Single-residue variants of a minibinder against an Odoribacter polymer-forming cytoskeletal protein

The target is a polymer-forming cytoskeletal protein from Odoribacter.

Target sequence (possibly one domain of the protein): MGQSDFNIGNSGSLILEGTVVKGDIFSDKNVCLKGTLTGNVHCKATFFLPAGAKVEGNVSCADLLSAGLITGDVQVSGKACLKESAVIKGHLVTSCLLLHPRTVIEKGLKLQDRTVK

Starting binder sequence: SPNWEDEIASVLLEPEDPELAPREVREGIAKVMRIFEKEPGVLAVRFLGVRELPGGIWEATFLVRRKKPNQ

Predicted structure:
Amino acid sequence: MGQSDFNIGNSGSLILEGTVVKGDIFSDKNVCLKGTLTGNVHCKATFFLPAGAKVEGNVSCADLLSAGLITGDVQVSGKACLKESAVIKGHLVTSCLLLHPRTVIEKGLKLQDRTVK
Amino acid sequence: SPNWEDEIASVLLEPEDPELAPREVREGIAKVMRIFEKEPGVLAVRFLGVRELPGGIWEATFLVRRKKPNQ
């Protein structure tokens, strides 16, 4: 997952590798977390979690692209895309799931209708 | 009327190696079935079929029997 593919201009937040955040993230814009978060993510846009990155908590977002570790539950109102190294230790609820066959979702999966605007 | 209902659910699978895609897809289908079965309220899961889409993506379709929510 390339860094430049995510951030085109000023329309998102990037948390670099080696950074540890303790607390919650609330964002109306795309977020790419390359570090570790202890807390929850509430992103109204796309949340990117590359390989090696970790969320110790729950994730709520519009769209998800993950190759990293999420230890809590995940709710995606749109599309969840899980790459080969992706792990979700909780439940995943999403409208559309694209996954690599080796990904891990430990506690369950529910597919639901897309959010109506 | 029964206390359950069936729903059709599709999951997209993206194999890593095109030459091993049928094997990876088969393993992914089995994994997805086990994951569906872990969700509370799921009574049964049946694999219905798989098809290849453009771009090396495979769509696997399942019948998921769920307990109706109480009113």
């Amino acid at each position: 997952m390339g860094q430049s593919d995510f951030n085109i201009g000023n329309s998102g937040s990037l948390i670099l590798e080696g950074t540890v955040v303790k607390g919650d993230i609330f964002s109306d814009k795309n977020v790419c977390l390359k570090g570790t978060l202890t807390g929850n993510v509430h992103c109204k846009a796309t949340f990117f979690l590359p390989a090696g990155a970790k969320v110790e908590g729950n994730v709520s977002c519009a769209d998800l692209l993950s190759a990293g570790l999420i230890t809590g539950d995940v709710q995606v109102s749109g599309k969840a895309c899980l790459k080969e190294s992706a792990v979700i230790k909780g439940h995943l609820v999403t409208s559309c799931l694209l996954l690599h066959p080796r990904t891990v979702i430990e506690k369950g999966l529910k597919l639901q209708d897309r959010t109506v605007k | 009327s029964p206390n359950w209902e069936d729903e059709i659910a599709s999951v997209l699978l993206e194999p890593e190696d095109p030459e091993l895609a049928p094997r990876e897809v088969r393993e992914g289908i089995a994994k997805v079935m086990r994951i569906f079965e872990k969700e509370p309220g799921v009574l049964a899961v049946r694999f219905l079929g798989v098809r290849e889409l453009p771009g090396g993506i495979w769509e696997a379709t399942f019948l998921v029997r769920r307990k109706k929510p109480n009113q």

All structures and binding outcomes described here are predictions, with no affinity measurements behind them.

Mutant 1. The starting binder serves as the first template. A9V enlarges Ala9 in its first strand, which only grazes target Leu111. If tested, this mutant is predicted to come out behind the template. No reliable bound pose emerges, so the contacts of Val9 are unknown. The site may have little room for a side chain larger than a methyl group.

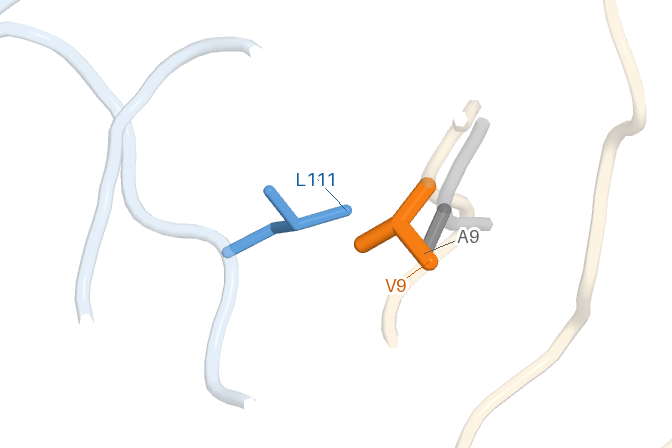
Close-up of A9V near target Leu111, with the old side chain in gray, the new one in orange and target residues in blue. Each close-up shows one of several predicted models, with close polar atoms joined by dashes; a bond that most other predictions lack is treated as absent in the text.

Mutant 2. A9E places an acidic side chain at the same position, where alanine lightly touches target Leu111. Given this mutation, the binder is expected to fall short of the template in binding the target. The complex again cannot be modelled with confidence. Added bulk could account for both results at position 9, and a carboxylate is also a poor neighbour for leucine.

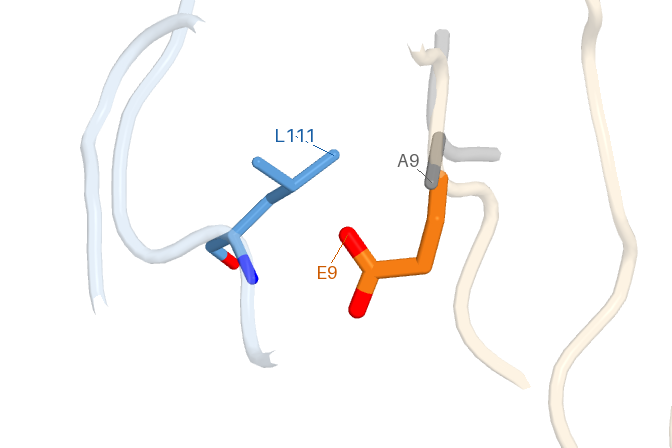
The A9E mutation, shown with target Leu111.

Mutant 3. L13Y puts an aromatic ring in place of binder Leu13, a first-strand residue resting against target Leu99. From the prediction, it seems that this mutant binds far less strongly than the template. Its placement on the target is uncertain. Tyrosine, which is longer, flatter and polar at its tip, probably cannot reproduce the fit between the two leucines.

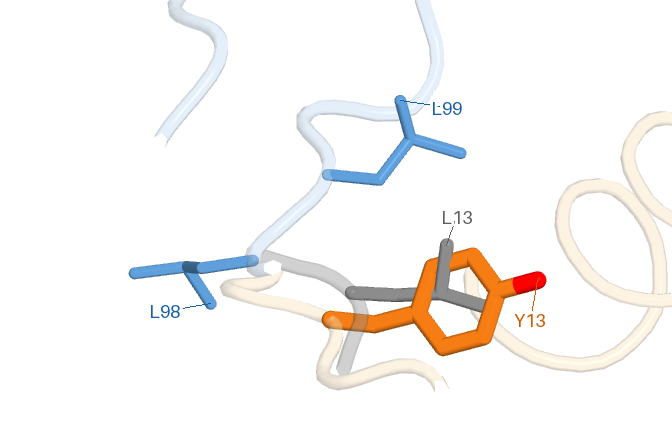
L13Y beside target Leu98 and Leu99.

Mutant 4. R66K exchanges one basic residue for another in the binder's third strand, where Arg66 makes marginal contact with target Leu109, Lys110 and Leu111. The predicted consequence is preserved binding, and the template is retained. Lys66 brushes target Lys110 and Leu111. Elsewhere, binder Glu14 gains packing and a backbone hydrogen bond with target His100, and binder Glu16 forms a salt bridge with target Arg102, without evident net benefit. Either long, flexible side chain appears adequate at this peripheral site.

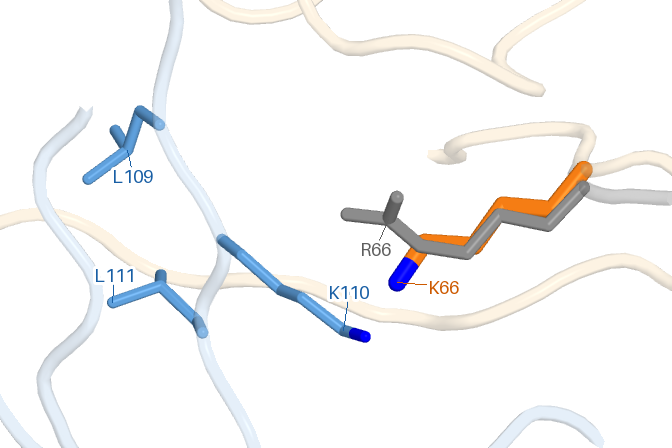
R66K with target Leu109, Lys110 and Leu111.

Mutant 5. K38Q shortens and neutralises Lys38 in the binder's helix, which donates a hydrogen bond to the backbone of target Glu106. In a test, the mutant would be expected to trail the template. The modelling does not settle on a bound arrangement. Glutamine presumably gives up the interaction of the charged amine with the backbone carbonyl and offers little in return.

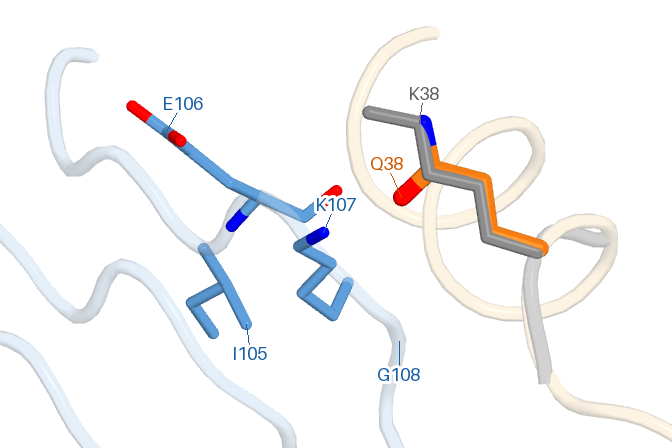
K38Q and the target segment from Ile105 to Gly108.

Mutant 6. E39Y replaces Glu39, a binder loop residue that lies against target Leu109 and hydrogen-bonds to its backbone. Given E39Y, the mutant is expected to surpass the template by a wide margin, and it becomes the new template. Tyr39 loses the hydrogen bond but spreads across target His91, Val93, Gly108, Leu109 and Lys110. Among other shifts, binder Ile35 trades contact with target Gly108 for backbone pairing with Leu109, and binder Arg66 approaches target Lys110. The gain probably comes from covering a partly hydrophobic patch that suits a large, uncharged side chain better than a carboxylate.

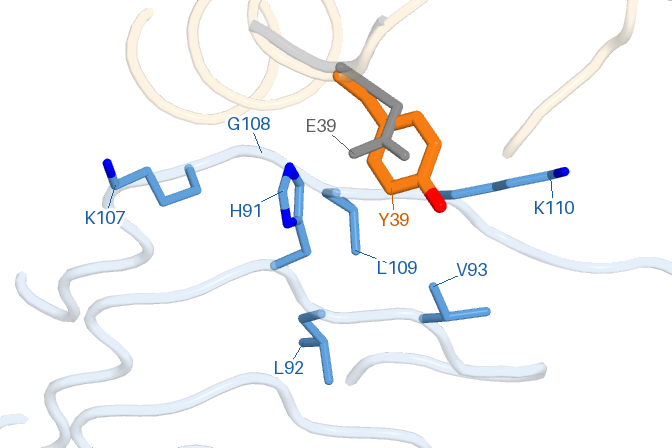
E39Y among target residues including His91, Val93, Gly108, Leu109 and Lys110.

Mutant 7. R66W introduces tryptophan for binder Arg66, which now contacts target Lys110 and holds a positive charge close to it. The mutant seems, as modelled, to bind less strongly than the template. Trp66 still lies against Lys110, and binder Ile35 regains contact with target Gly108. Removing the like-charge pairing might have helped, and these contacts do not explain the decline.

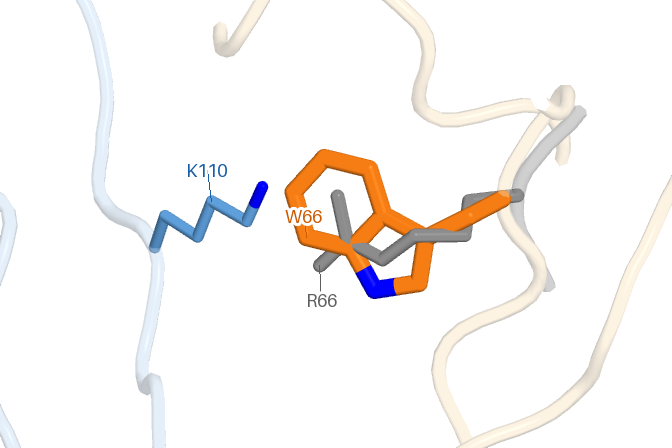
R66W next to target Lys110.

Mutant 8. F36K substitutes lysine for Phe36, which extends from the binder's helix onto target Leu109 and Leu111. The computed consequence is greatly weakened binding. No dependable structure of the complex is obtained. The likely cause is the loss of a broad nonpolar contact, compounded by the cost of removing water from a charged group placed against two leucines.

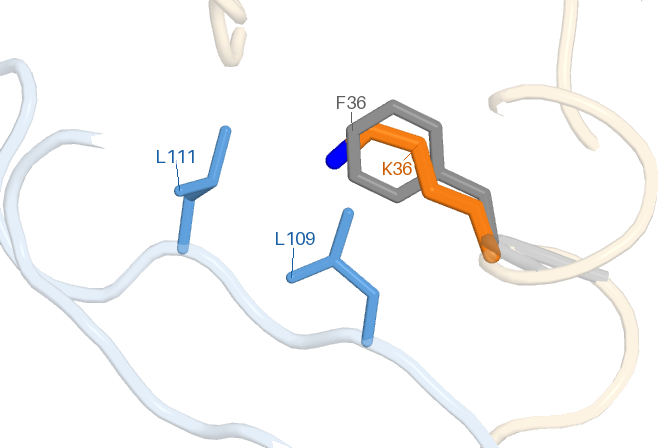
F36K with target Leu109 and Leu111.

Mutant 9. R66P places proline in the binder's third strand, removing the arginine that leans on target Lys110. If tested, this mutant is predicted to finish far behind the template. Pro66 has no persistent contact with the target, although binder Glu16 gains a salt bridge to target Arg102. Proline lacks a backbone amide hydrogen and restricts the chain's geometry, so the penalty may arise mainly from distortion of the binder's own sheet.

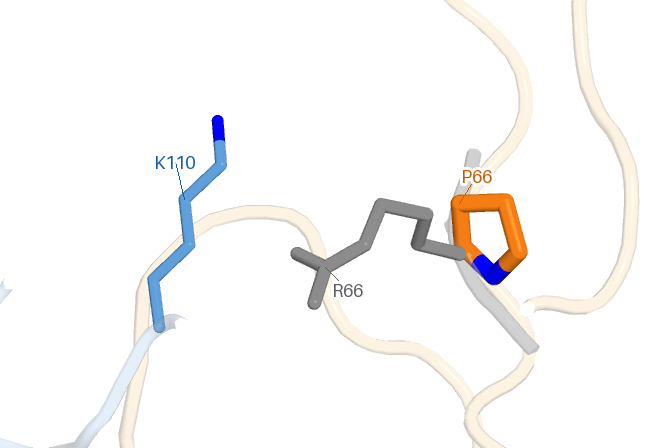
The R66P mutation near target Lys110.

Mutant 10. L12K alters binder Leu12, whose backbone pairs with target Leu97 and Leu99 while its side chain meets Leu98. Given this first-strand mutation, binding is expected to fall below that of the template. Lys12 keeps both the pairing and the contact with Leu98, and binder Glu16 gains a salt bridge to target Arg102. Since the partners of position 12 are unchanged, the difference may lie in packing quality, with a flexible, charged chain covering leucine less well than another leucine does.

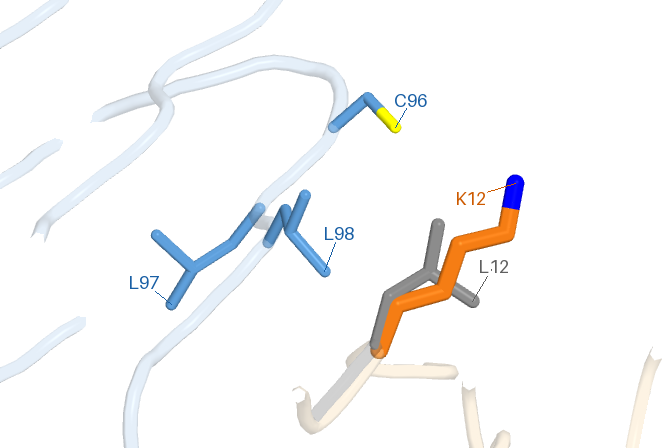
L12K alongside target Cys96, Leu97 and Leu98.

Mutant 11. L13S puts a small polar residue where binder Leu13 sits against target Leu99. It appears from the calculation that the mutant binds more weakly than the template. Ser13 only skims target Leu98 and Leu99, and the adjacent binder Glu14 loses its backbone hydrogen bonds with target Leu99 and His100. Together with L13Y, this suggests that a nonpolar side chain of about leucine's size helps hold the paired strands together.

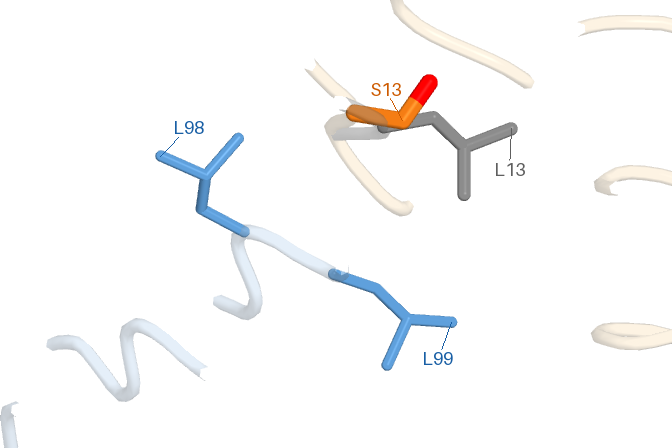
L13S with target Leu98 and Leu99.

Mutant 12. K38H brings an imidazole ring to the binder's helix in place of the lysine that hydrogen-bonds to the backbone of target Glu106. The expected consequence is weakened binding. His38 makes only glancing contact with target Glu106, Lys107 and Gly108, while binder Ile35 picks up contact with Gly108. As proposed for glutamine, histidine seems to forfeit the hydrogen bond without enough packing to compensate.

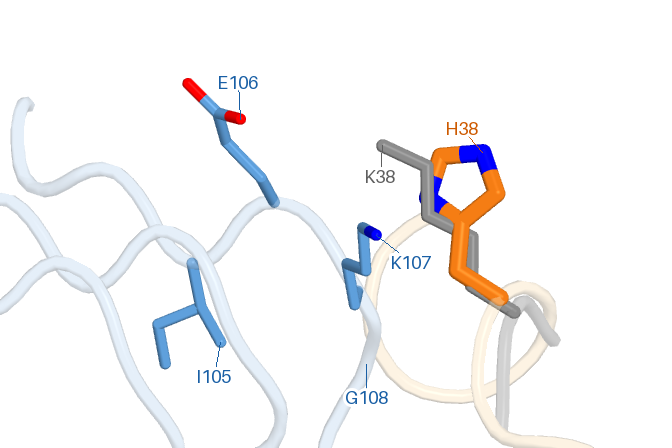
K38H near target Ile105, Glu106, Lys107 and Gly108.

Mutant 13. K38I replaces the same lysine, the hydrogen-bond donor to target Glu106, with a branched hydrocarbon side chain. If tested, the mutant should by prediction come out level with the template, which stays in place. Ile38 cannot form that bond but settles against target Lys107 and Gly108. Nonpolar packing on this loop can apparently stand in for the polar interaction, so a positive charge does not look essential here.

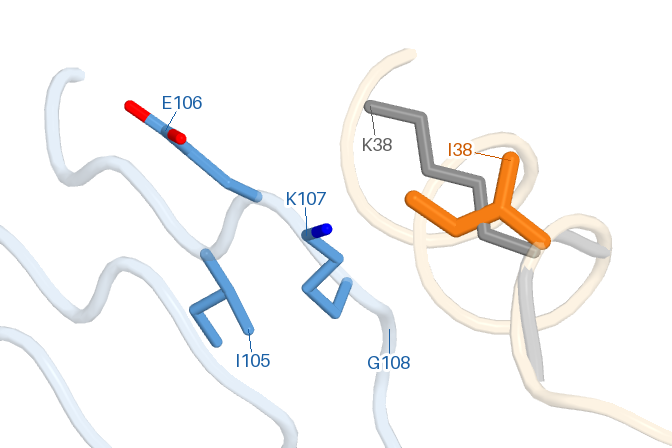
K38I beside target residues Ile105 to Gly108.

Mutant 14. L14 is the position changed by E14L in the binder's first strand, where Glu14 forms a salt bridge with target Lys83, pairs its backbone with Leu99, and both touches and hydrogen-bonds to His100. Given E14L, the mutant is expected to roughly equal the template, and it is not carried forward. Leu14 keeps the pairing and the packing against His100 but loses the other polar interactions. Binder Glu16 gains a salt bridge to target Arg102, and binder Ile57 parts from target Leu98. The salt bridge to Lys83 thus seems dispensable, perhaps because water competes for both charges.

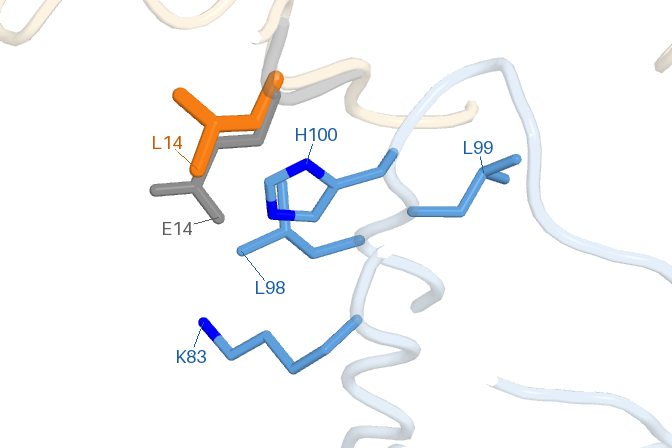
E14L with target Lys83, Leu98, Leu99 and His100.

Mutant 15. E7Q converts an acid to an amide at Glu7, a residue of the binder's first strand with no stable target contact. In the prediction, the mutant seems to bind more strongly than the template, and it takes over that role, carrying E7Q/E39Y. Gln7 hydrogen-bonds to the backbone of target Leu111. An amide can donate a hydrogen bond to a backbone carbonyl whereas a carboxylate cannot, which plausibly explains the gain.

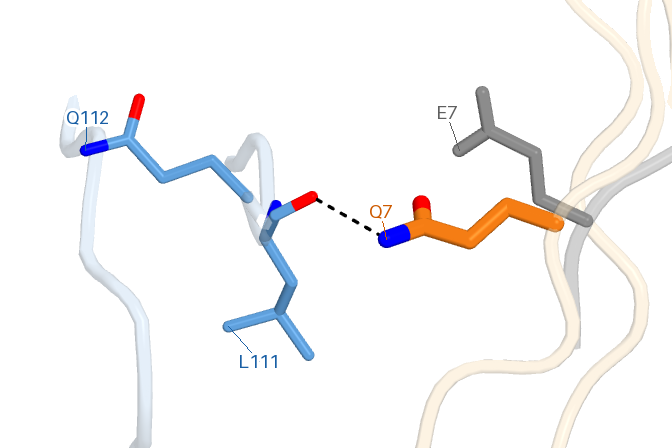
E7Q near target Leu111 and Gln112.

Mutant 16. E16S shortens Glu16, a binder loop residue that lies against the similarly charged target Glu84. The predicted consequence is strengthened binding, and E16S joins the template. Ser16 hydrogen-bonds to target His100, while binder Glu14 loses its packing and backbone hydrogen bond with that histidine and binder Val11 loses contact with target Leu99. Relief of the repulsion between the acids, together with the new hydrogen bond, probably outweighs these losses.

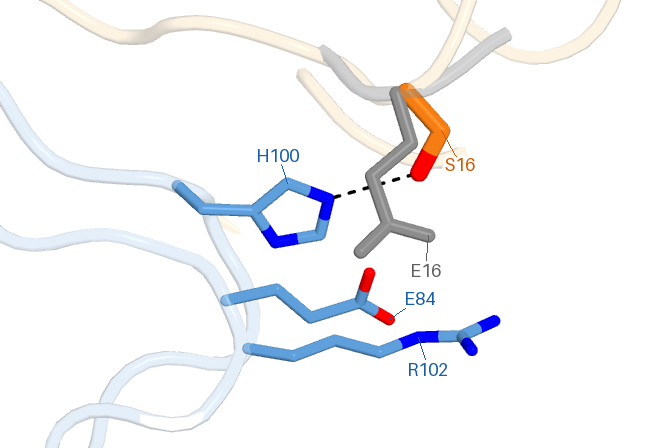
E16S with target Glu84, His100 and Arg102.

Mutant 17. Y39M swaps in methionine for binder Tyr39, the loop residue covering target His91, Val93, Gly108, Leu109 and Lys110. If tested, this mutant is expected to be on a par with the template, so tyrosine is kept. Met39 reaches the same residues except Val93, and binder Lys38 gains contact with target Lys107. The patch therefore seems to reward a sizeable, mostly nonpolar side chain without requiring a ring or hydroxyl group.

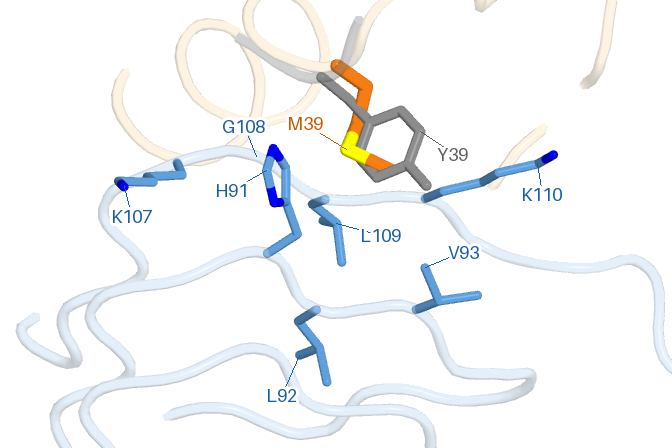
Y39M among target residues including His91, Val93 and Lys107 to Lys110.

Mutant 18. E14G removes the side chain of binder Glu14, which in this template rests on target Leu98 and pairs through its backbone with Leu99. Given E14G, the mutant is expected to fall short of the template. Gly14 keeps the pairing but not the packing. Binder Ser16 also loses its hydrogen bond to target His100, and binder Glu24 its contact with target Pro101. Since leucine is tolerated here, the loss probably reflects missing bulk and a looser strand more than missing charge.

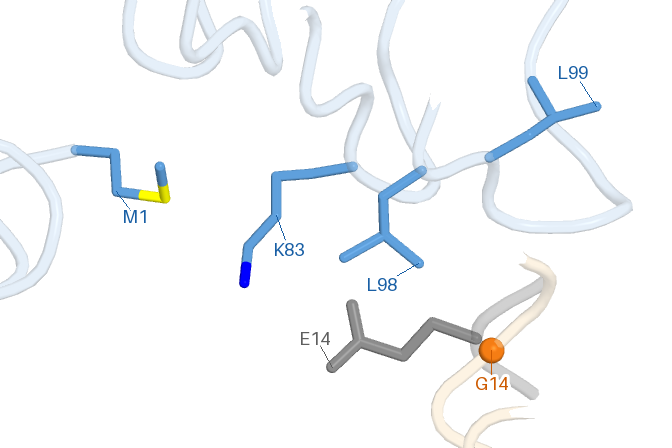
E14G with target Met1, Lys83, Leu98 and Leu99.

The best design of the series is mutant 16, which carries E7Q/E16S/E39Y and is predicted, with a confidently modelled interface, to bind far better than the starting binder.

Final binder sequence: SPNWEDQIASVLLEPSDPELAPREVREGIAKVMRIFEKYPGVLAVRFLGVRELPGGIWEATFLVRRKKPNQ

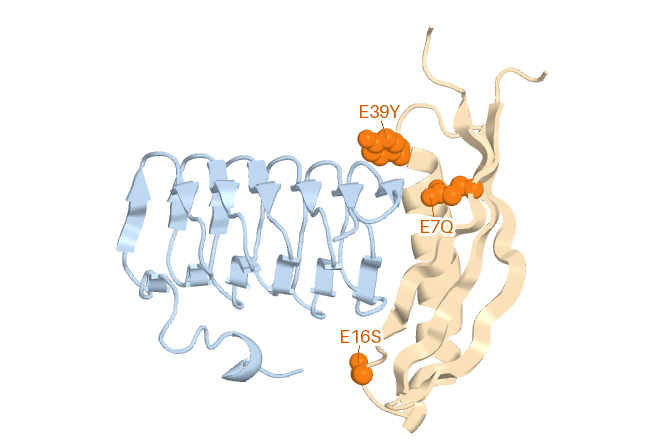
The whole final complex, with the target in pale blue, the binder in pale orange and the side chains that differ from the start as orange spheres.

Overall, the predictions favor a binder that pairs a strand with target Leu97 to Leu99, through the backbone of positions 12 and 14, and covers the nearby nonpolar surface. Leucine is preferred at binder positions 12 and 13, while position 14 accepts glutamate or leucine. Binder Phe36 covers target Leu109 and Leu111, and the largest predicted gain comes from tyrosine at position 39, against the patch around target His91 and Leu109, where methionine serves about equally well.

Around this core, the predictions favor glutamine at binder position 7 for the backbone of target Leu111, serine at 16 for target His100, and lysine or isoleucine at 38 for the target loop from Glu106 to Gly108. Alanine suits binder position 9, and arginine suits 66, where lysine is equivalent in the starting binder. The predictions disfavor lysine at the hydrophobic positions 12 and 36, glutamate at 7, 16 and 39, valine or glutamate at 9, tyrosine or serine at 13, glutamine or histidine at 38, and tryptophan at 66. Residues likely to unsettle a strand, namely glycine at 14 and proline at 66, are also expected to weaken binding.